Side-chain replacements in an antibody Fv modelled against FliT

The target was the flagellar protein FliT from Shewanella: MKQLSEKNLQIEELLKNIDNTPSENESSDELVSNLLVLIGERQILLDNLKFEDEETERKMLEQQISIGKVFEQKVIALQKHIQSLLQARKKNQRQINVYQSIDSNK

The starting Fv, with its heavy (H:) and light (L:) chains each numbered sequentially, was: VH: QITLKESGPTLVKPTQTLTLTCTFSGFSLSTSRVVASWIRQPPGKALEWLASIDFFDDKYNNPSLKSRLTVTKDTSKNQVVLTMTNMDPVDTATYYCARARLFLGRPSGFDVWGQGTLVTVSS VL: DIQMTQSPSSLSTSVGDRVTITCRASQGISYDLAWYQQKPGKAPKLLIYAAALLHSGVASRFSGSGSGTDFTFTISSLQPEDVATYFCQQYYNNVRTFGQGTKLEIK

Backbone model:
Amino acid sequence: MKQLSEKNLQIEELLKNIDNTPSENESSDELVSNLLVLIGERQILLDNLKFEDEETERKMLEQQISIGKVFEQKVIALQKHIQSLLQARKKNQRQINVYQSIDSNK
Amino acid sequence: QITLKESGPTLVKPTQTLTLTCTFSGFSLSTSRVVASWIRQPPGKALEWLASIDFFDDKYNNPSLKSRLTVTKDTSKNQVVLTMTNMDPVDTATYYCARARLFLGRPSGFDVWGQGTLVTVSS
Amino acid sequence: DIQMTQSPSSLSTSVGDRVTITCRASQGISYDLAWYQQKPGKAPKLLIYAAALLHSGVASRFSGSGSGTDFTFTISSLQPEDVATYFCQQYYNNVRTFGQGTKLEIK
């Protein structure tokens, strides 16, 4: 419960930093990668939560659904950024491979 | 490592009640927050969602079939059971069980499916 | 009851081509949409959830976009193993509705 609330706050702060960082800035890539890690950790905390009664569990999960919807919308908005990072890495690797092939044919 | 397996009769006569069982392996229905669902597919046709049961045993049925469908969960056997009444030849289909995990606090797509079981309804 | 309409119903194209499949919801479903691939005799396989998020282990040539009522699924460069039927599926209100499917073939 407390760990989950702290994790939600960490994600909220990171989302603010991402919103304040231009997507072309290299530090934005690290922020997005960290967001995916924090979301994964939040999921583990949610999966491991135990409750003594169903009414308390329902209420807590309803609150976490509301919070999670906000995070999900932000991740979706960042999906094109994530795809661009993957494509850039793939393109750069291909260029390196082509260059190395030319050098080895001497 | 996570598997779902459908079991039950493959041939049912018109008007009979179909009972299908989905057995979960590789995780526990009693400790995992998942939505278990039944989906069918007539030969060569589209997928049709039938019913779901969640971690709290809340049940959701396809509105067009709701009076015919009952879904239950037996966590001690790690099973989910579908009962469908008044079977008709148009109900001939492959029946799948599937699960959705909570992602960011809510159910999402069906990430694990059983291999399906063909149920034929004929005289 | 939310109806999902896929277009086209079938598509025949060449290896390496870009493939586009659309899915339209009869009302707003936000981003609560999944895409599945189904090969003959097999269960469906989840490719994309939340309209745009790639499921673990799915090739990066698959992508999705859209929100509200209009959604697009794309294969950037068709491979022979992508021959299958593709389904969209909404999960907005605890009721799930599939599109009618798009059968994808190679010329």

All structures and outcomes described here came from computational prediction, and none from measurement.

The first step was L:Tyr31→Lys in CDR-L1. The tyrosine lay against target Glu72, Gln73 and Ile76, and formed hydrogen bonds with Glu72 and the backbone of Lys69 (unprefixed residues are the target's). The modelled interaction became far weaker, and the starting design remained the reference. The variant could not be placed reliably. Although lysine might have paired with Glu72, it probably could not substitute for a broad ring resting on the helix.

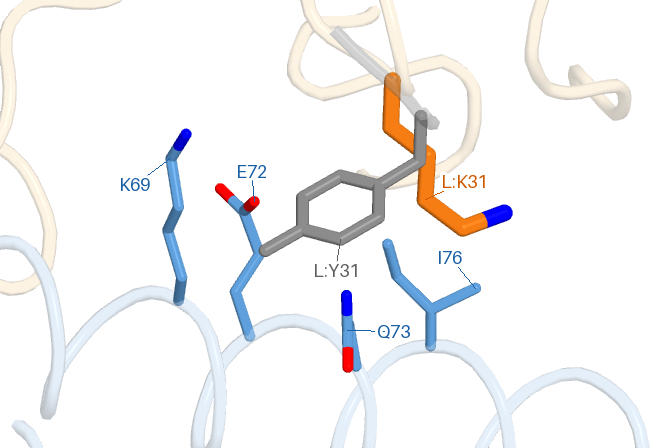
L:Tyr31→Lys, with the old side chain in gray, the new one in orange, and target Lys69, Glu72, Gln73 and Ile76 in blue. Dashes in these pictures mark polar contacts in a single prediction; the text follows the consensus of the predictions, so the two can differ.

Step 2 combined L:Tyr31→Phe with L:Ala52→Ser, at a CDR-L2 position that rested against Gln79. This pair greatly weakened the modelled interaction and gave no dependable pose. Phenylalanine kept the ring but lacked the hydrogen-bonding hydroxyl, while serine made a small nonpolar contact polar. Either change could have been responsible.

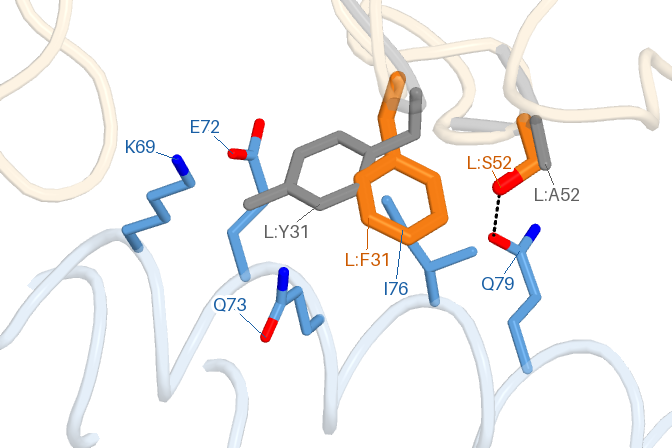
L:Tyr31→Phe and L:Ala52→Ser, with target Lys69, Glu72, Gln73, Ile76 and Gln79.

In step 3, L:Leu53→Phe altered a CDR-L2 residue that sat on Val75 and Ile76. The result was a much weaker modelled interaction, with no well-defined complex. Since both side chains are hydrophobic, the likely problem was shape: the larger, rigid ring may not have fitted where leucine met these two branched residues.

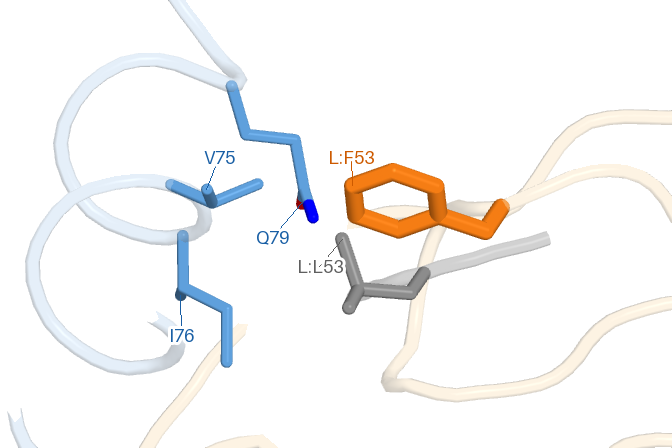
L:Leu53→Phe beside target Val75, Ile76 and Gln79.

Step 4 introduced H:Phe56→Glu in CDR-H2 and H:Leu104→Phe in CDR-H3. H:Phe56 contacted Glu54, Glu57, Arg58 and Leu61, whereas H:Leu104 touched Ile39, Gly68 and Glu72 and hydrogen-bonded to Gln43 through its backbone. The modelled interaction weakened sharply, and the binder's position became uncertain. A carboxylate near two target glutamates could have been repelled, and a ring could have crowded the helix at Gly68, but the effects were not separated.

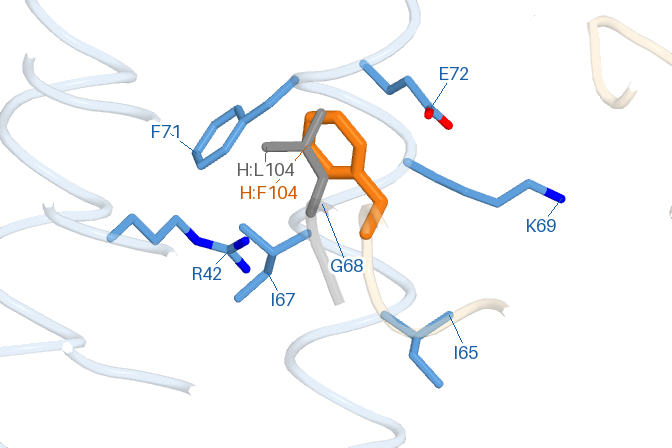
H:Leu104→Phe laid onto the earlier design's pose, with target residues including Ile65, Gly68, Phe71 and Glu72.

Two CDR-H3 replacements, H:Leu102→Lys and H:Pro107→Ile, made up step 5. The leucine's backbone formed a hydrogen bond with Gln43, and the proline had no consistent target contact. The modelled interaction grew stronger, and this variant became the reference. The binder shifted, H:Lys102 only grazed Ile65, H:Ile107 made no regular contact, and H:Phe55 left Glu57. These contacts did not explain the gain. Removing proline's backbone constraint may have let the loop settle differently, although neither replacement was tested alone.

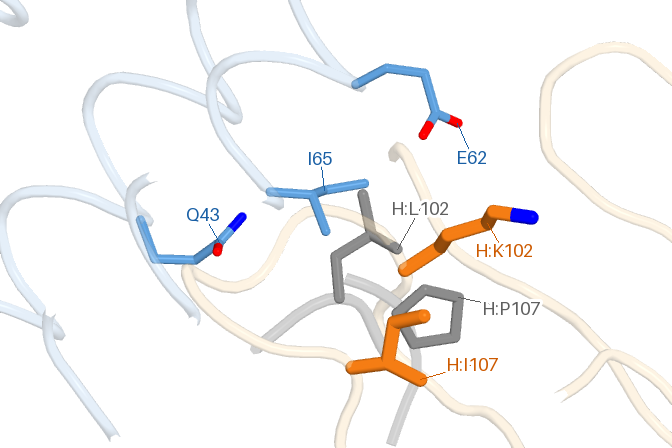
H:Leu102→Lys and H:Pro107→Ile, with target Gln43, Glu62 and Ile65.

Step 6 was H:Arg106→Gly, also in CDR-H3. The arginine made a salt bridge and a backbone hydrogen bond with Glu72, but also lay against the positively charged Lys69. With glycine, the modelled interaction was stronger, and the replacement was carried forward. The new residue had no lasting contact with the target. Relief of repulsion from Lys69, or greater backbone freedom, apparently outweighed the lost salt bridge.

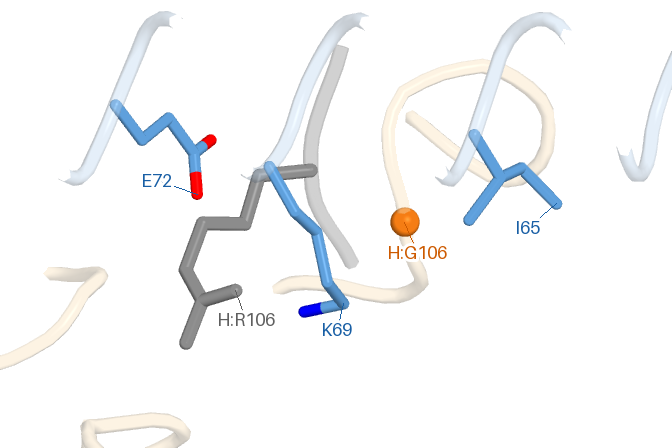
H:Arg106→Gly near target Ile65, Lys69 and Glu72.

The adjacent replacement H:Gly105→Thr followed in step 7, at a residue whose backbone hydrogen-bonded to Gln43. The modelled interaction was essentially unchanged, so the reference kept glycine. Threonine made only glancing contact with Lys69, suggesting that the loop could accommodate a small branched side chain here without profiting from it.

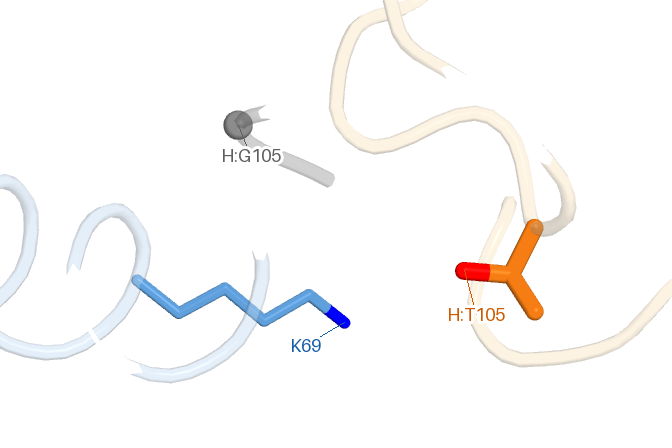
H:Gly105→Thr and target Lys69, with the old binder laid onto the new pose.

Step 8 paired H:Arg101→Gly with H:Lys102→Leu, which restored the starting residue at that position. The arginine formed a salt bridge with Asp47, while the lysine by then had no persistent contact. Together they strengthened the modelled interaction, giving a new reference. H:Gly101 made no regular contact, but in a shifted pose H:Leu102 lay against Ile65 and regained its backbone hydrogen bond to Gln43. H:Leu104 gained packing against Ile39, Gly68 and Phe71, while H:Phe103 left Leu61 and L:Ala52 lost a backbone hydrogen bond to Gln79. A less charged, more flexible loop plausibly seated its leucines better on this largely nonpolar surface, though the credit could not be divided between the replacements.

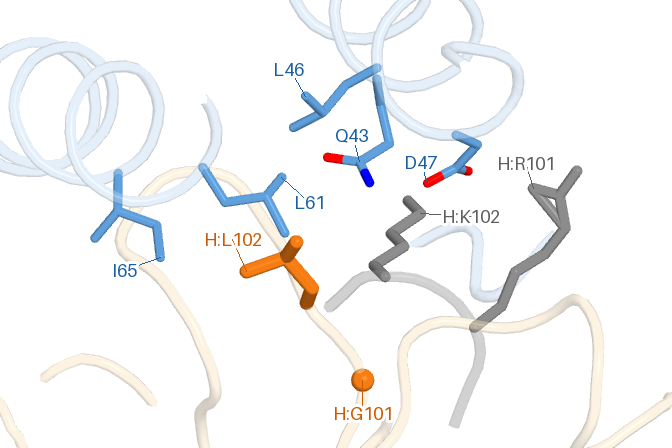
H:Arg101→Gly and H:Lys102→Leu, with target Gln43, Leu46, Asp47, Leu61 and Ile65.

In step 9, H:Gly109→Ala in CDR-H3 accompanied L:Ser30→Asp in CDR-L1. The glycine had no stable contact, and the serine brushed Gln73. The strength of the modelled interaction stayed about level, and neither replacement was retained. Neither new residue engaged the target consistently. As the pose moved, H:Phe55 reached Leu61 and a backbone hydrogen bond to Lys69 passed from H:Gly105 to H:Leu104, changes that may have balanced out.

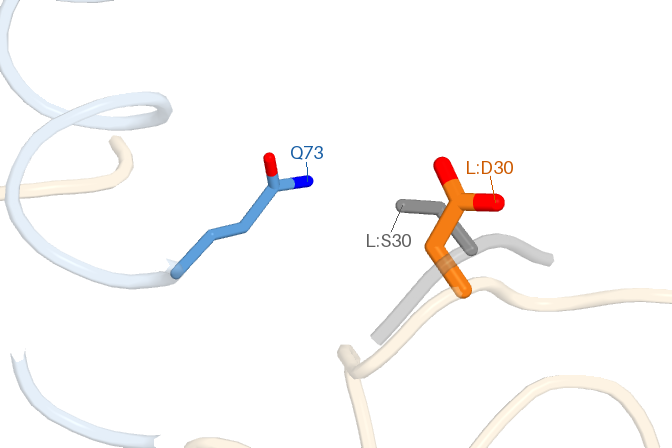
L:Ser30→Asp beside target Gln73.

Step 10 tested H:Phe56→Asp together with H:Arg99→Tyr in CDR-H3. The phenylalanine still lay among Glu54, Glu57, Arg58 and Leu61, whereas the arginine had no sustained target contact. A far weaker modelled interaction resulted, without a credible pose. Aspartate probably sacrificed packing while bringing negative charge near two glutamates, but an indirect effect of H:Tyr99 on loop shape could not be excluded.

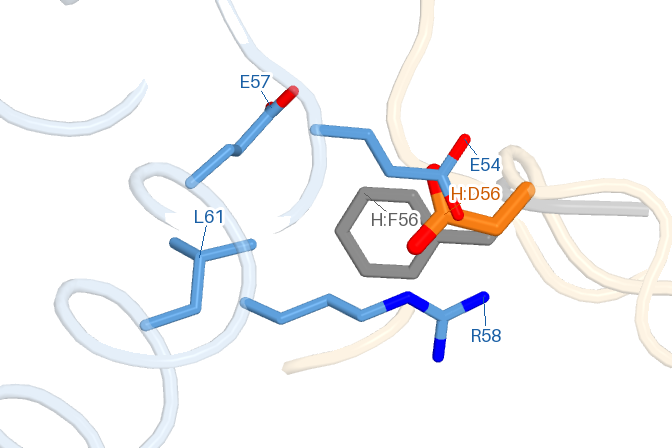
H:Phe56→Asp laid onto the earlier design's pose, with target Glu54, Glu57, Arg58 and Leu61.

Step 11 combined H:Arg33→Ser in CDR-H1 with L:Ser56→Arg in CDR-L2. H:Arg33 hydrogen-bonded to the backbones of Leu46 and Leu49, formed a salt bridge with Glu57 and leaned on Leu61. L:Ser56 only just reached Asp103. The modelled interaction became much weaker, and no reliable arrangement emerged. Serine is too short to span the arginine's partners, which offered a likely explanation, although this step alone could not rule out the light-chain replacement.

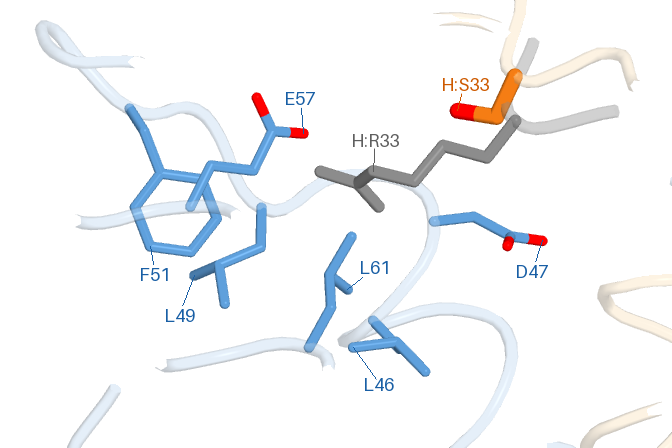
H:Arg33→Ser laid onto the earlier design's pose, with target residues including Leu46, Leu49, Glu57 and Leu61.

For step 12, CDR-L1 received L:Tyr31→Phe and L:Asp32→Ser. In the reference, the tyrosine rested on Gln73 and Ile76, and the aspartate formed a salt bridge with Lys69 while lying near the like-charged Glu72. The pair left the modelled interaction far weaker and the pose unresolved. Losing the salt bridge may have cost more than any relief from Glu72. Both variants containing L:Phe31 had now fared badly, but each carried another replacement, and the tyrosine's earlier hydrogen bonds were absent from this reference, so the hydroxyl's importance remained uncertain.

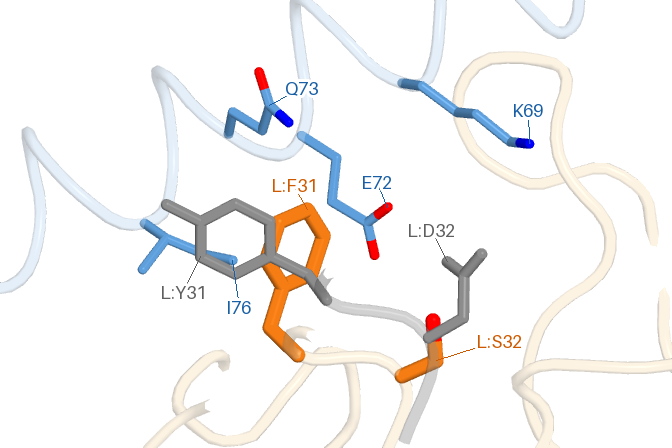
L:Tyr31→Phe and L:Asp32→Ser, with target Lys69, Glu72, Gln73 and Ile76.

Step 13 made the single replacement H:Phe56→Val, where the ring contacted Glu54, Glu57, Arg58 and Leu61. The modelled interaction weakened greatly, and the binder could not be positioned with confidence. Because valine added no charge, hydrophobicity alone seemed insufficient here. The site probably needed the ring's reach across Leu61 and the aliphatic parts of the charged side chains, which glutamate and aspartate had also lacked.

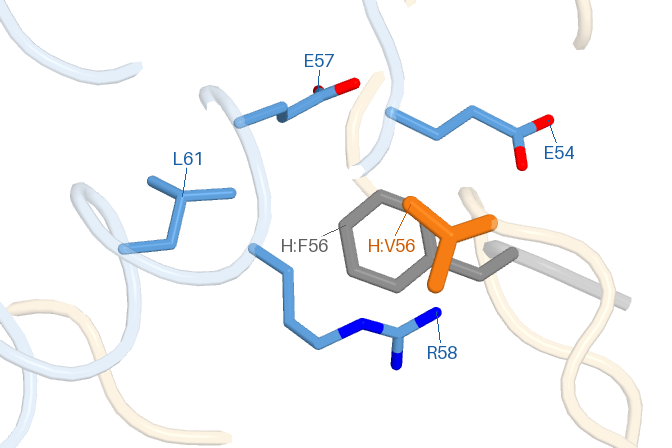
H:Phe56→Val among target Glu54, Glu57, Arg58 and Leu61.

In step 14, H:Arg33→Leu changed the residue that linked Glu57, Leu61 and the backbones of Leu46 and Leu49. The modelled interaction was weaker, and arginine was retained. In a shifted pose, leucine kept the Leu61 contact and H:Phe55 gained one, but the hydrogen bonds and salt bridge disappeared. Leucine thus appeared to stand in for arginine's nonpolar stem but not its guanidinium group. That remaining packing may explain why the loss was smaller than in the serine-containing variant.

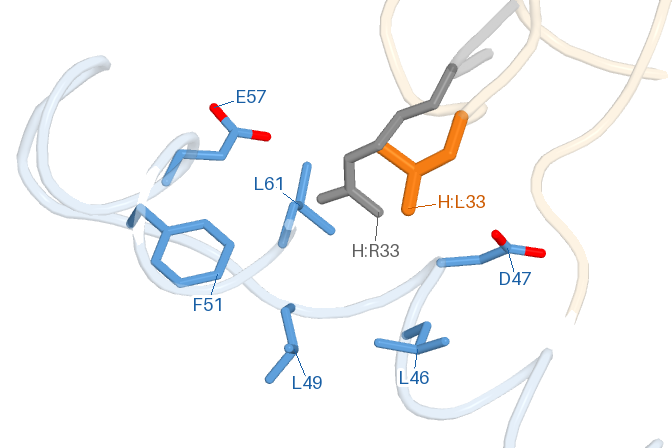
H:Arg33→Leu, with target Leu46, Asp47, Leu49, Phe51, Glu57 and Leu61.

Step 15, L:His55→Asn, concerned a CDR-L2 residue with no regular target contact. It made no appreciable difference to the modelled interaction and was not adopted. Asparagine likewise stayed unengaged, although H:Phe103 gained a contact with Gln43. The position seemed to contribute little directly.

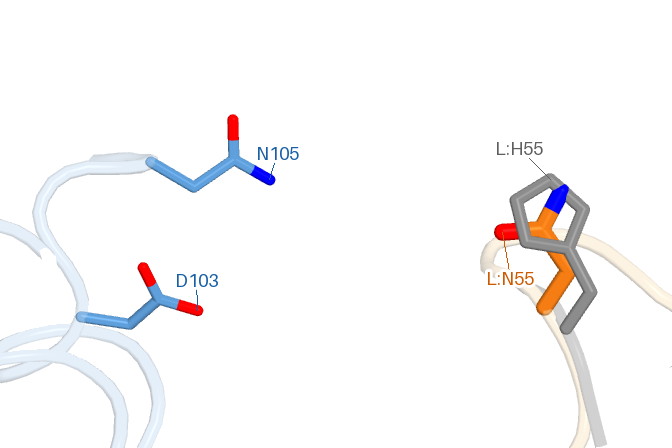
L:His55→Asn, with target Asp103 and Asn105.

The neighbouring replacement L:Leu54→Asn formed step 16, at a residue that lightly touched Gln79. The modelled interaction was about as strong as before, and the reference stood. Asparagine kept the same marginal contact, and H:Phe55 met Leu61. Unlike L:Leu53, this residue was probably too peripheral for its chemistry to matter much.

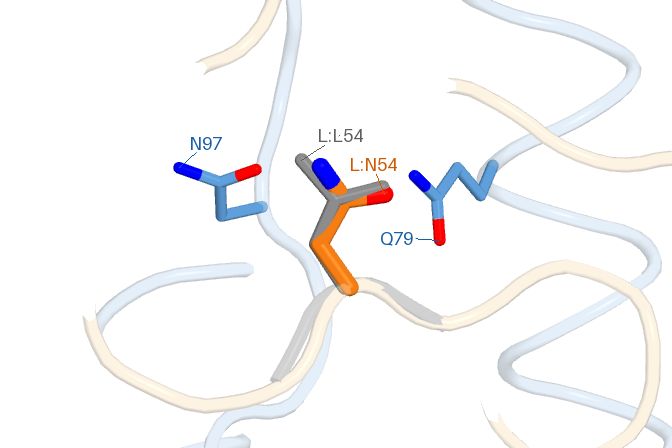
L:Leu54→Asn with target Gln79 and Asn97, the old binder laid onto the new pose.

Step 17 joined H:Asp58→Asn in CDR-H2 with H:Leu102→Ile. The aspartate formed a salt bridge with target Arg58, while the leucine contacted Ile65 and hydrogen-bonded to Gln43 through its backbone. The modelled interaction came out far weaker. Asparagine only skimmed Arg58, and isoleucine kept the hydrogen bond but lost the Ile65 packing. New contacts from H:Phe103 to Gln43 and from the L:Ala52 backbone to Gln79 did not compensate. Both replacements preserved size, so the lost charge, the altered branching or both were the likely cause.

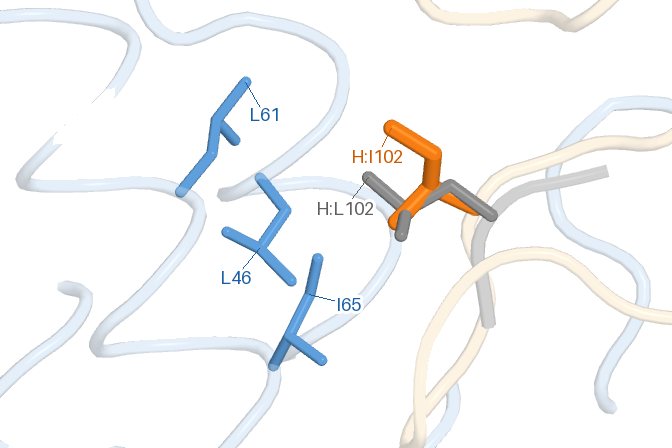
H:Leu102→Ile near target Leu46, Leu61 and Ile65.

Step 18 examined L:Ser56→Arg on its own, at the serine that grazed Asp103. The modelled interaction held roughly steady, and the replacement was not kept. Arginine lay against Gln100, L:Tyr49 reached target Tyr99, and H:Leu102 gained Leu61, yet these added contacts brought no evident benefit. This tolerance pointed to H:Arg33→Ser as the main cause of the loss in step 11.

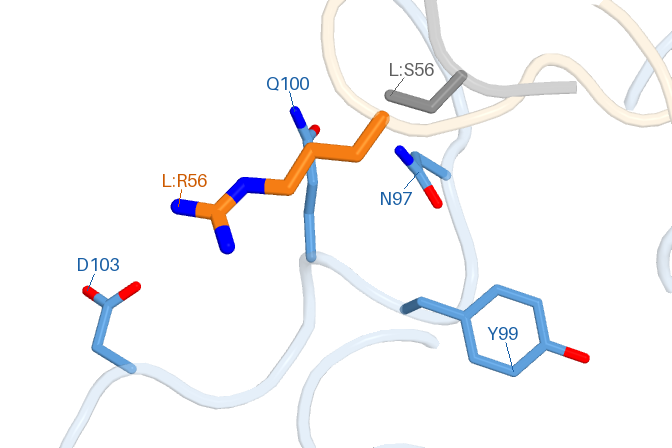
L:Ser56→Arg, with target Asn97, Tyr99, Gln100 and Asp103.

The best design was the reference established in step 8, which differed from the start by H:Arg101→Gly, H:Arg106→Gly and H:Pro107→Ile. Its modelled interaction was far stronger than that of the starting Fv, and its interface was predicted with confidence. Its sequence was: VH: QITLKESGPTLVKPTQTLTLTCTFSGFSLSTSRVVASWIRQPPGKALEWLASIDFFDDKYNNPSLKSRLTVTKDTSKNQVVLTMTNMDPVDTATYYCARAGLFLGGISGFDVWGQGTLVTVSS VL: DIQMTQSPSSLSTSVGDRVTITCRASQGISYDLAWYQQKPGKAPKLLIYAAALLHSGVASRFSGSGSGTDFTFTISSLQPEDVATYFCQQYYNNVRTFGQGTKLEIK

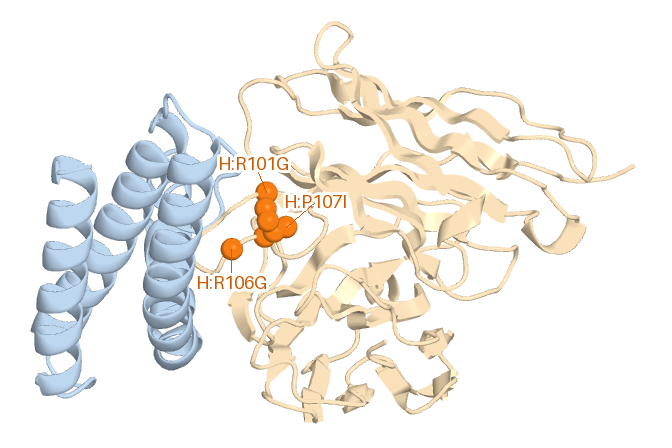
The whole final complex, with the target in pale blue, the binder in pale orange and the side chains that differ from the start as orange spheres.

Taken together, the predictions favored arginine at H:33, reaching Glu57 and the backbones of Leu46 and Leu49, and an aromatic ring at H:56, spanning Glu54, Glu57, Arg58 and Leu61. On the light chain they favored tyrosine at L:31 against Gln73 and Ile76, and leucine at L:53 against Val75 and Ile76. Evidence from paired replacements, and therefore less certain, supported aspartates at H:58 and L:32 opposite Arg58 and Lys69, leucine at H:102 on Ile65, and leucine at H:104 among Ile39, Gly68, Phe71 and Glu72. Around those leucines, the preferred CDR-H3 was less positively charged and presumably more flexible, although only glycine at H:106 improved the prediction in isolation.

The predictions disfavored shortening H:Arg33, placing small or acidic residues at H:56, introducing lysine at L:31 and enlarging L:Leu53 to phenylalanine. Replacements at the margins, at L:30 and L:54 to L:56, were tolerated but offered no gain. Salt bridges were not uniformly worth keeping: the favored design retained those to Glu57, Arg58 and Lys69, but did without the CDR-H3 arginines that had paired with Asp47 and Glu72.